Scientist: The target is peptidyl-tRNA hydrolase from Methanohalobium: MFEKLKNFHNKFVPSTCNHQCRQVIVYCTQSYLSHEDYVDKIDHVAKASINKANEMDYDIWCCYCYQDTVLLMCNDFSEMDELYEKAVYGVGVPASFICNKNNNMIMMAIGPAKAQIIDNLVKNFDYF

The starting minibinder is: MKKRVRLRATVKLPNGLEIKATITANVETPEELEFVIYLLAALARDRVRHVAERLKNFSLSDTDGTPPEIEIEIEIEEEE

This is the structural model for those sequences.
Amino acid sequence: MFEKLKNFHNKFVPSTCNHQCRQVIVYCTQSYLSHEDYVDKIDHVAKASINKANEMDYDIWCCYCYQDTVLLMCNDFSEMDELYEKAVYGVGVPASFICNKNNNMIMMAIGPAKAQIIDNLVKNFDYF
Amino acid sequence: MKKRVRLRATVKLPNGLEIKATITANVETPEELEFVIYLLAALARDRVRHVAERLKNFSLSDTDGTPPEIEIEIEIEEEE
Repeated sequence: MFEKLKNFHNKFVPSTCNHQCRQVIVYCTQSYLSHEDYVDKIDHVAKASINKANEMDYDIWCCYCYQDTVLLMCNDFSEMDELYEKAVYGVGVPASFICNKNNNMIMMAIGPAKAQIIDNLVKNFDYF
Repeated sequence: MKKRVRLRATVKLPNGLEIKATITANVETPEELEFVIYLLAALARDRVRHVAERLKNFSLSDTDGTPPEIEIEIEIEEEE
């Protein structure tokens, strides 16, 4: 039943393949969302970013990286906008976001993609 | 002082497959830890459905009605 995932893993694991993949989810503290709102929204934004991921990075993320997800925080909406622009138009990694009713980005998911690229992109952001 | 935690959810399907999801966050209070646990549970549940969609022959409705089990492990990592 799950032979497709196992077969992909076997095909992809040459003895020298060592790159990790990671997804990050960024919360903007200016949003003031309740915990319940976060739980409802995180699934949506994470799935939207996953659906944009290249298939190889997604399969590595699932099979090797235990779907590694890092929760980060961002202090204001302008930093959210800049991060999205750098992710998508700068380095070309998948990303998706959700806005509030005022069109501010309140939450964003980036990746899954190569962890080295993701980590460099978000190196100045604090963990949640 | 915040502590870096790594939480790992394992979703066990009735056919013996395990799907794992991991979230890393810094937490300072029990309330923050509870919040991160809720987020991990939500992500893990959705990820089972996403994996099933990639496996054309698999559907959660094809199980014998046994719900998936979710186990959460917490590992506290030293802050760097």

Every structure and binding outcome here is predicted by modelling, not measured.

The first step swaps binder K to S at position 20, T to R at 24 and N to D at 57. Does binding go up, down or stay flat?

Colleague: Up, in the prediction, so all three carry forward as the running best. The start has no reliable placement on the target. Now binder R24 pairs its strand backbone with target T69 and L71 and forms a salt bridge with D68, despite the target's positive R22 nearby. Binder S20 meets target Y66, while D57 grazes target K4. No swap earns sole credit.

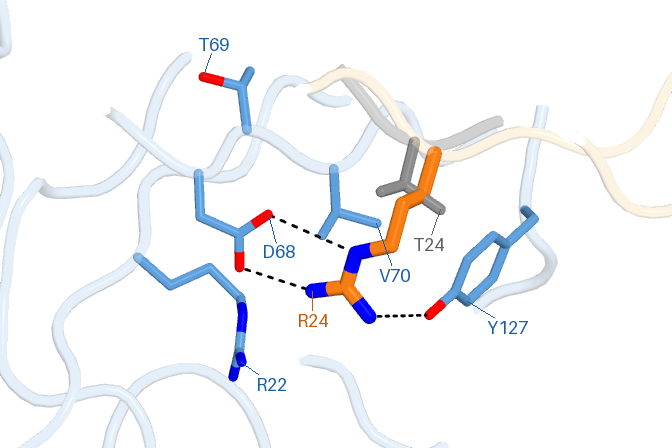
T to R at position 24, old side chain gray and new orange, with target residues including R22, D68 and T69 in blue. Each close-up shows one of several predicted models, with close polar atoms joined by dashes; the text follows the consensus of the predictions, so the two can differ.

Scientist: Can I order G to W at position 16 with E to G at 18 without losing binding?

Colleague: No, predicted binding drops. Both original strand residues only brush target F2, yet the variant has no dependable placement. Those faint contacts don't explain the loss.

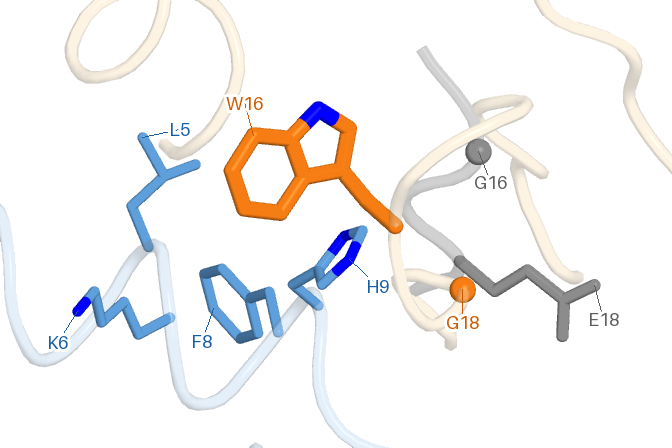
G to W at position 16 and E to G at 18, near target L5 and F8.

Scientist: True or false: S to E at position 20 with R to K at 47 leaves binding about equal.

Colleague: False; modelled binding is worse, and placement uncertain. Binder S20 rested on target Y66, while the helix's R47 hydrogen-bonded to target Q23, T69 and Q67. Lysine may not reproduce arginine's branched network, though either swap could be responsible.

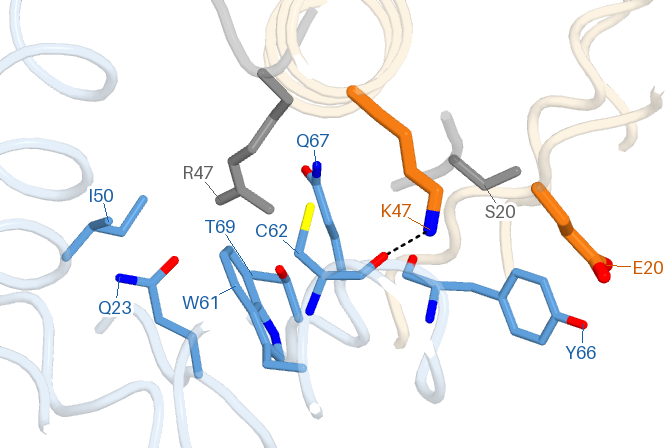
S to E at position 20 and R to K at 47, near target Q23, Y66 and Q67.

Scientist: Does L to N at position 43 retain, exceed or fall short of the running best's binding?

Colleague: It is predicted to fall short, without a convincing docked position. Binder L43 only skimmed target A46, but polar asparagine may be poorly suited to a hydrophobic helix face.

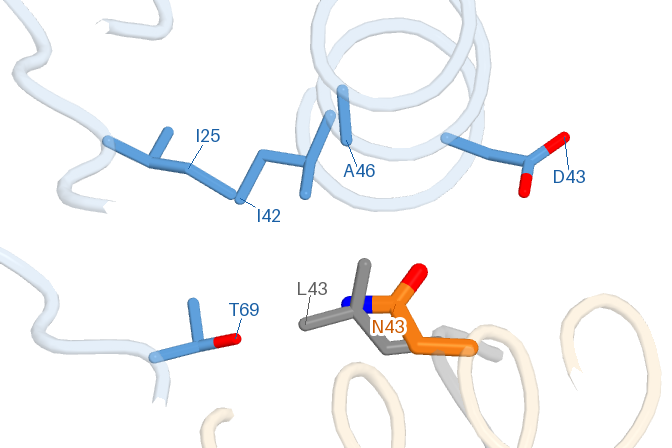
L to N at position 43, near target I25, I42 and A46.

Scientist: Would you estimate that A to T at position 21 improves, impairs or maintains binding?

Colleague: It greatly improves predicted binding and joins the running best. Alanine on this strand scarcely reached target Y66 and Q67; threonine, with its added hydroxyl and methyl, nestles against Q67 and hydrogen-bonds to it. Binder T22 gains backbone pairing with target Q67, and binder H50 a hydrogen bond to target N51, suggesting better seating overall.

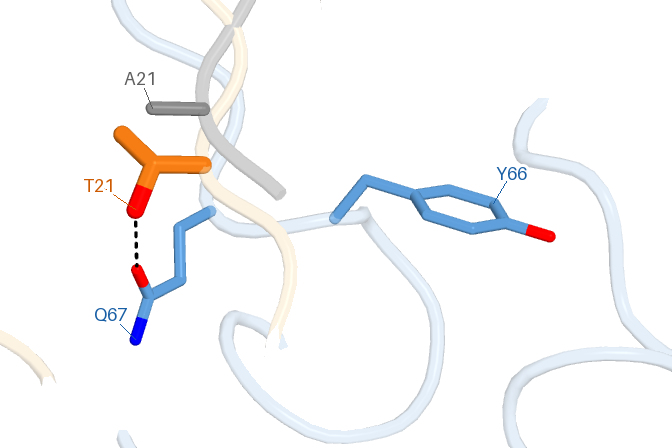
A to T at position 21, beside target Y66 and Q67.

Scientist: Does K to G at position 56 make binding tighter or looser?

Colleague: Neither; computed affinity is about the same. Neither loop residue keeps contact with the target, and the running best stays.

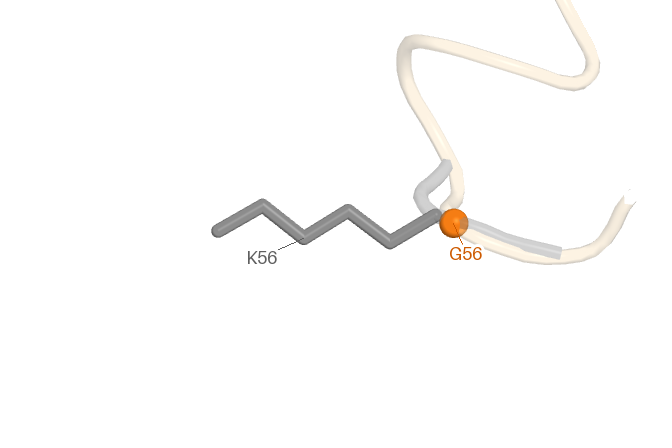
K to G at position 56, with no target residue near enough to draw.

Scientist: Up, down or flat for L to V at position 17 with L to F at 39?

Colleague: Sharply down, by prediction. Binder residue 17 moves from target F2 and L5 to F8 and H9. On the helix, residue 39 keeps target V39 but loses I42. The binder shifts and loses backbone pairing with target Q67, so shape probably matters alongside hydrophobicity.

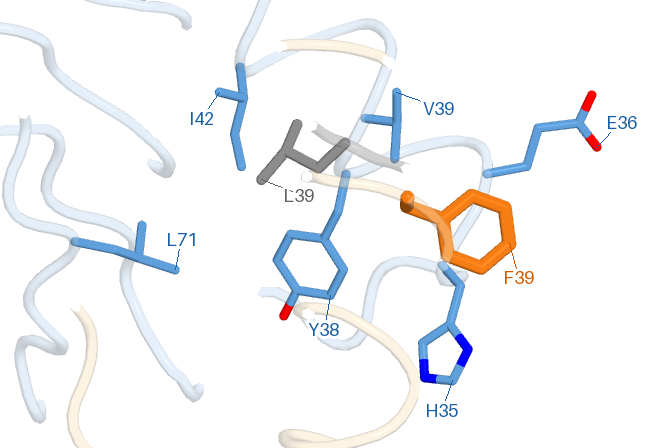
L to F at position 39, near target V39 and I42.

Scientist: Can I safely order L to Q at position 17, N to S at 26 and D to S at 46?

Colleague: No, binding is expected to drop. Binder N26 hydrogen-bonded to target Y127 and F128, which serine hardly reaches. Binder Q17 only grazes target L5, and S46 replaces a like-charge encounter with a hydrogen bond to target D43. The binder also shifts, blurring the cause.

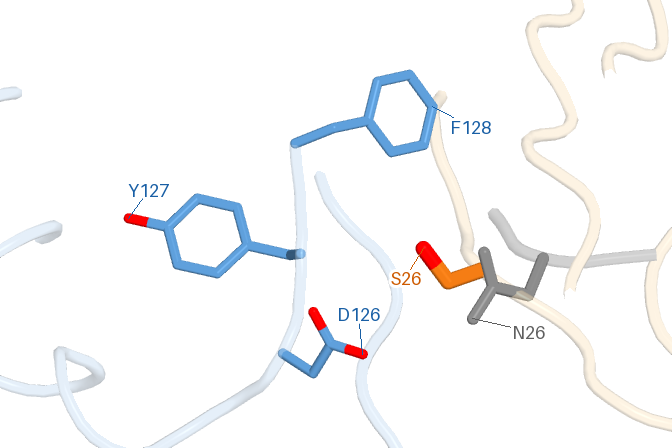
N to S at position 26, near target D126, Y127 and F128.

Scientist: Claim: L to M at position 55 binds about as well as the running best. True?

Colleague: True, as modelled, so leucine stays. Methionine reaches from the helix to target F2, where leucine had no lasting contact, but without a clear benefit.

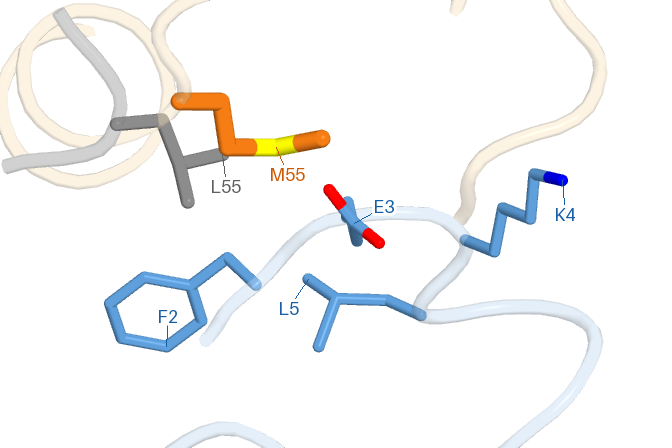
L to M at position 55, near target F2 and L5.

Scientist: Does R to D at position 47 match, exceed or fall short of the running best?

Colleague: Its predicted binding falls short. Arginine's hydrogen bonds and its packing against target W61 disappear, leaving slight contact with target Q67 as the binder moves. Aspartate is probably too short, and cannot donate those bonds.

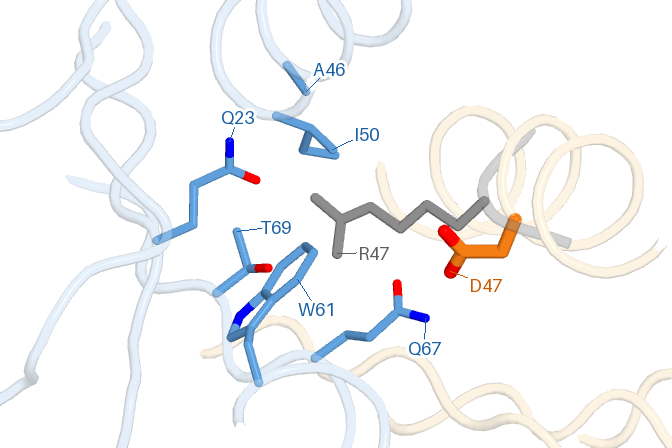
R to D at position 47, near target Q23, W61 and Q67.

Scientist: What is your estimate for G to A at position 16 with N to H at 26?

Colleague: It severely impairs modelled binding. Binder A16 adds only a light touch on target L5. Binder H26 lies against target Y127 and F128 without asparagine's hydrogen bonds, and the binder slips, losing contacts with target Y66. Either larger side chain might disturb the fit.

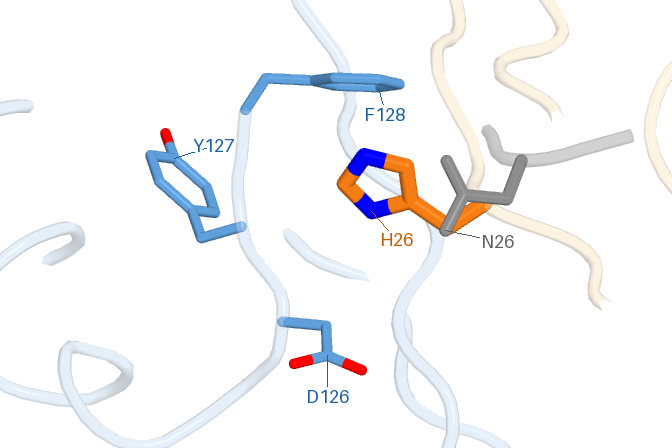
N to H at position 26, beside target Y127 and F128.

Scientist: This step swaps I to T at position 23, R to Q at 24 and R to E at 47. Up, down or flat?

Colleague: Far down in the prediction, with no trustworthy placement. The swaps remove a hydrophobic partner for target L71, the charge facing target D68 and the arginine bonding to target Q23. Their effects can't be separated.

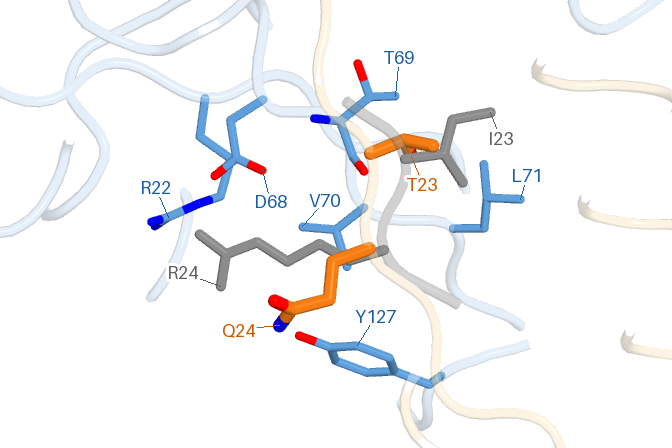
I to T at position 23 and R to Q at 24, overlaid on the earlier design's placement near target D68 and L71.

Scientist: Can I order R to Y at position 4, L to M at 17 and E to N at 18 without worry?

Colleague: No, computed binding declines. Binder residue 4 still meets target Y127, and residue 18 still has no steady partner. Binder M17 loses leucine's packing on target F2 and L5, which may contribute.

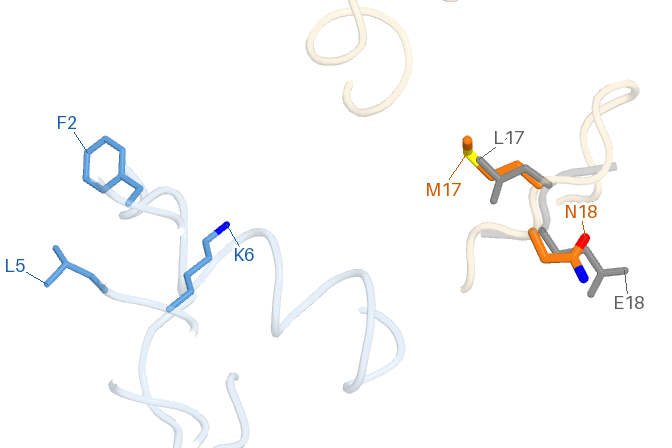
L to M at position 17 and E to N at 18, near target F2 and L5.

Scientist: True or false: E to Q at position 18 with R to G at 24 leaves binding about equal.

Colleague: False; predicted binding is weaker. Binder residue 18 stays unengaged. Glycine keeps the backbone pairing but loses side-chain contacts with target D68 and V70, and the binder shifts. Its flexibility may loosen the strand.

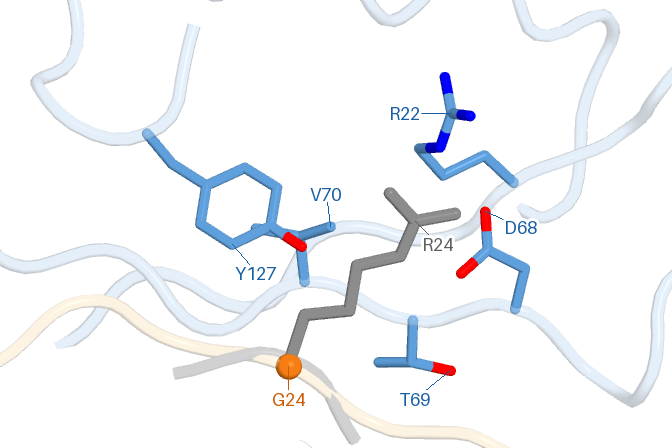
R to G at position 24, near target D68 and V70.

Scientist: Do R to A at position 4, R to A at 24 and A to T at 25 retain, exceed or fall short of current binding?

Colleague: They retain it, as modelled, and the running best stands. Binder A4 loses target Y127, T25 still meets target L71, and A24 keeps the backbone pairing. Binder R6 takes over the salt bridge to target D68, perhaps compensating for the missing arginine.

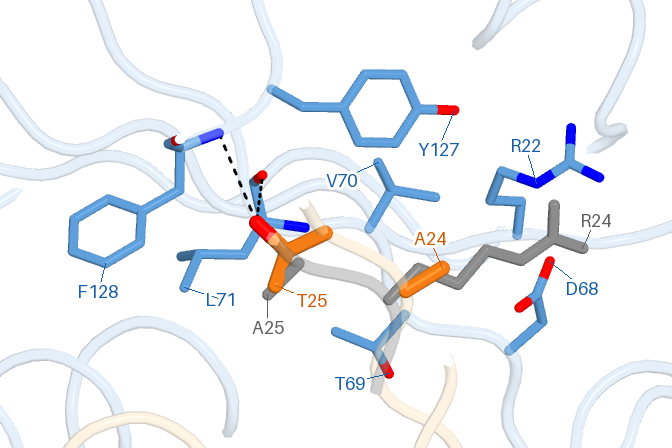
R to A at position 24 and A to T at 25, near target D68 and L71.

Scientist: Would L to Q at position 17 with V to K at 36 improve, impair or maintain binding?

Colleague: It improves predicted binding, and both swaps enter the running best. Binder Q17 keeps target L5 but loses F2. On the helix, valine had no stable contact, whereas the longer lysine lies against target L71 and F128 and hydrogen-bonds to the latter's backbone. That reach plausibly helps, though neither swap is tested alone.

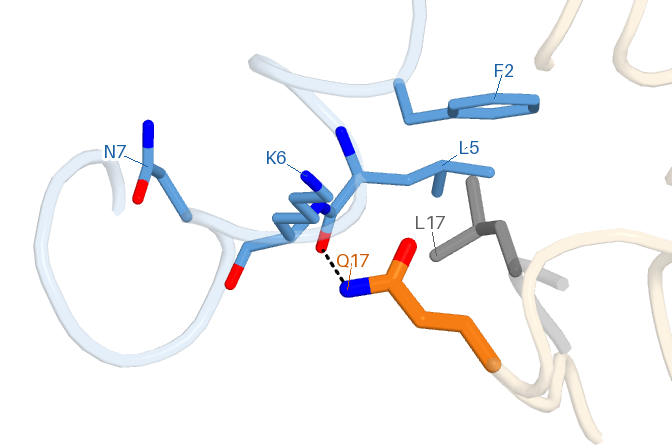
L to Q at position 17, near target F2 and L5.

Scientist: Tighter or looser with I to L at position 23, A to R at 25 and E to D at 53?

Colleague: Much looser, by prediction, with no settled placement. Binder I23 brushed target T69 and L71, A25 sat against target L71, and E53 formed a salt bridge with target K47. Arginine may crowd the strand, or the shorter aspartate may miss its partner.

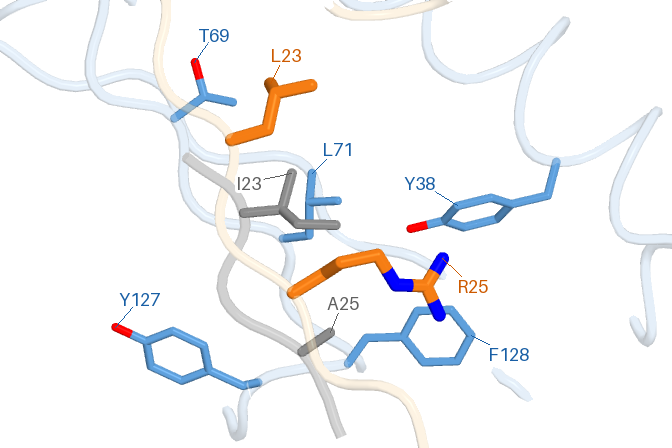
I to L at position 23 and A to R at 25, near target T69 and L71.

Scientist: Can I order I to L at position 23, D to S at 46 and L to M at 55 without losing binding?

Colleague: Yes, predicted binding holds steady, leaving the running best unchanged. Binder L23 sits more fully against target T69 and L71, S46 trades a like-charge contact for a hydrogen bond to target D43, and M55 preserves contact with target L5 and F8. Tolerance of L23 here points toward the other swaps in the previous step's loss.

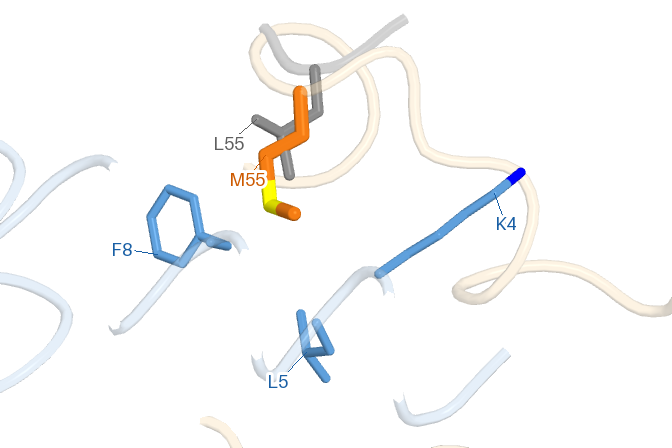
L to M at position 55, near target L5 and F8.

Scientist: Which design is best overall?

Colleague: The one carrying Q17, S20, T21, R24, K36 and D57, predicted to bind far better than the start: MKKRVRLRATVKLPNGQEISTTIRANVETPEELEFKIYLLAALARDRVRHVAERLKDFSLSDTDGTPPEIEIEIEIEEEE

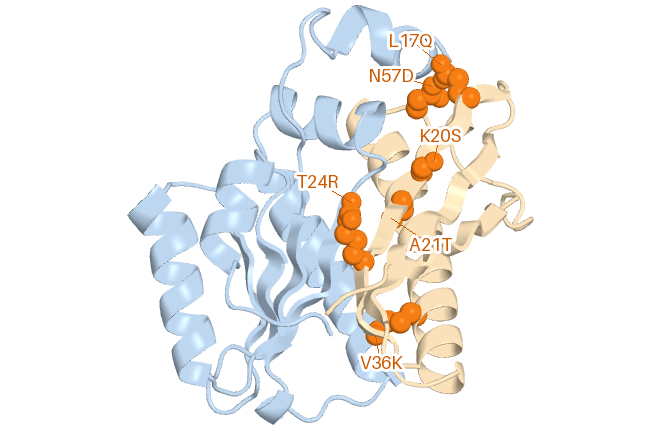
The final complex, target pale blue and binder pale orange, with side chains changed from the start as orange spheres.

Scientist: What does this target want from a binder?

Colleague: The predictions favor a strand whose backbone at positions 22, 24 and 26 pairs with target Y66, T69, L71 and F128. Along it, they favor threonine at 21 to hydrogen-bond with target Q67, a small residue at 25, asparagine at 26, and probably a positive charge near target D68.

On the binder's helix, they favor R47 bonding to target Q23, Q67 and T69, hydrophobic F35 and L39 against target Y38 and V39, and leucine at 43. Long, charged K36 and E53 reach target F128 and K47, respectively.

The clearest things to avoid in the binder are aspartate at 47 and asparagine at 43. Glycine at 24, bulk at 25 or 39, and replacements for G16 or N26 are also suspect, though those predicted losses all come from combined swaps.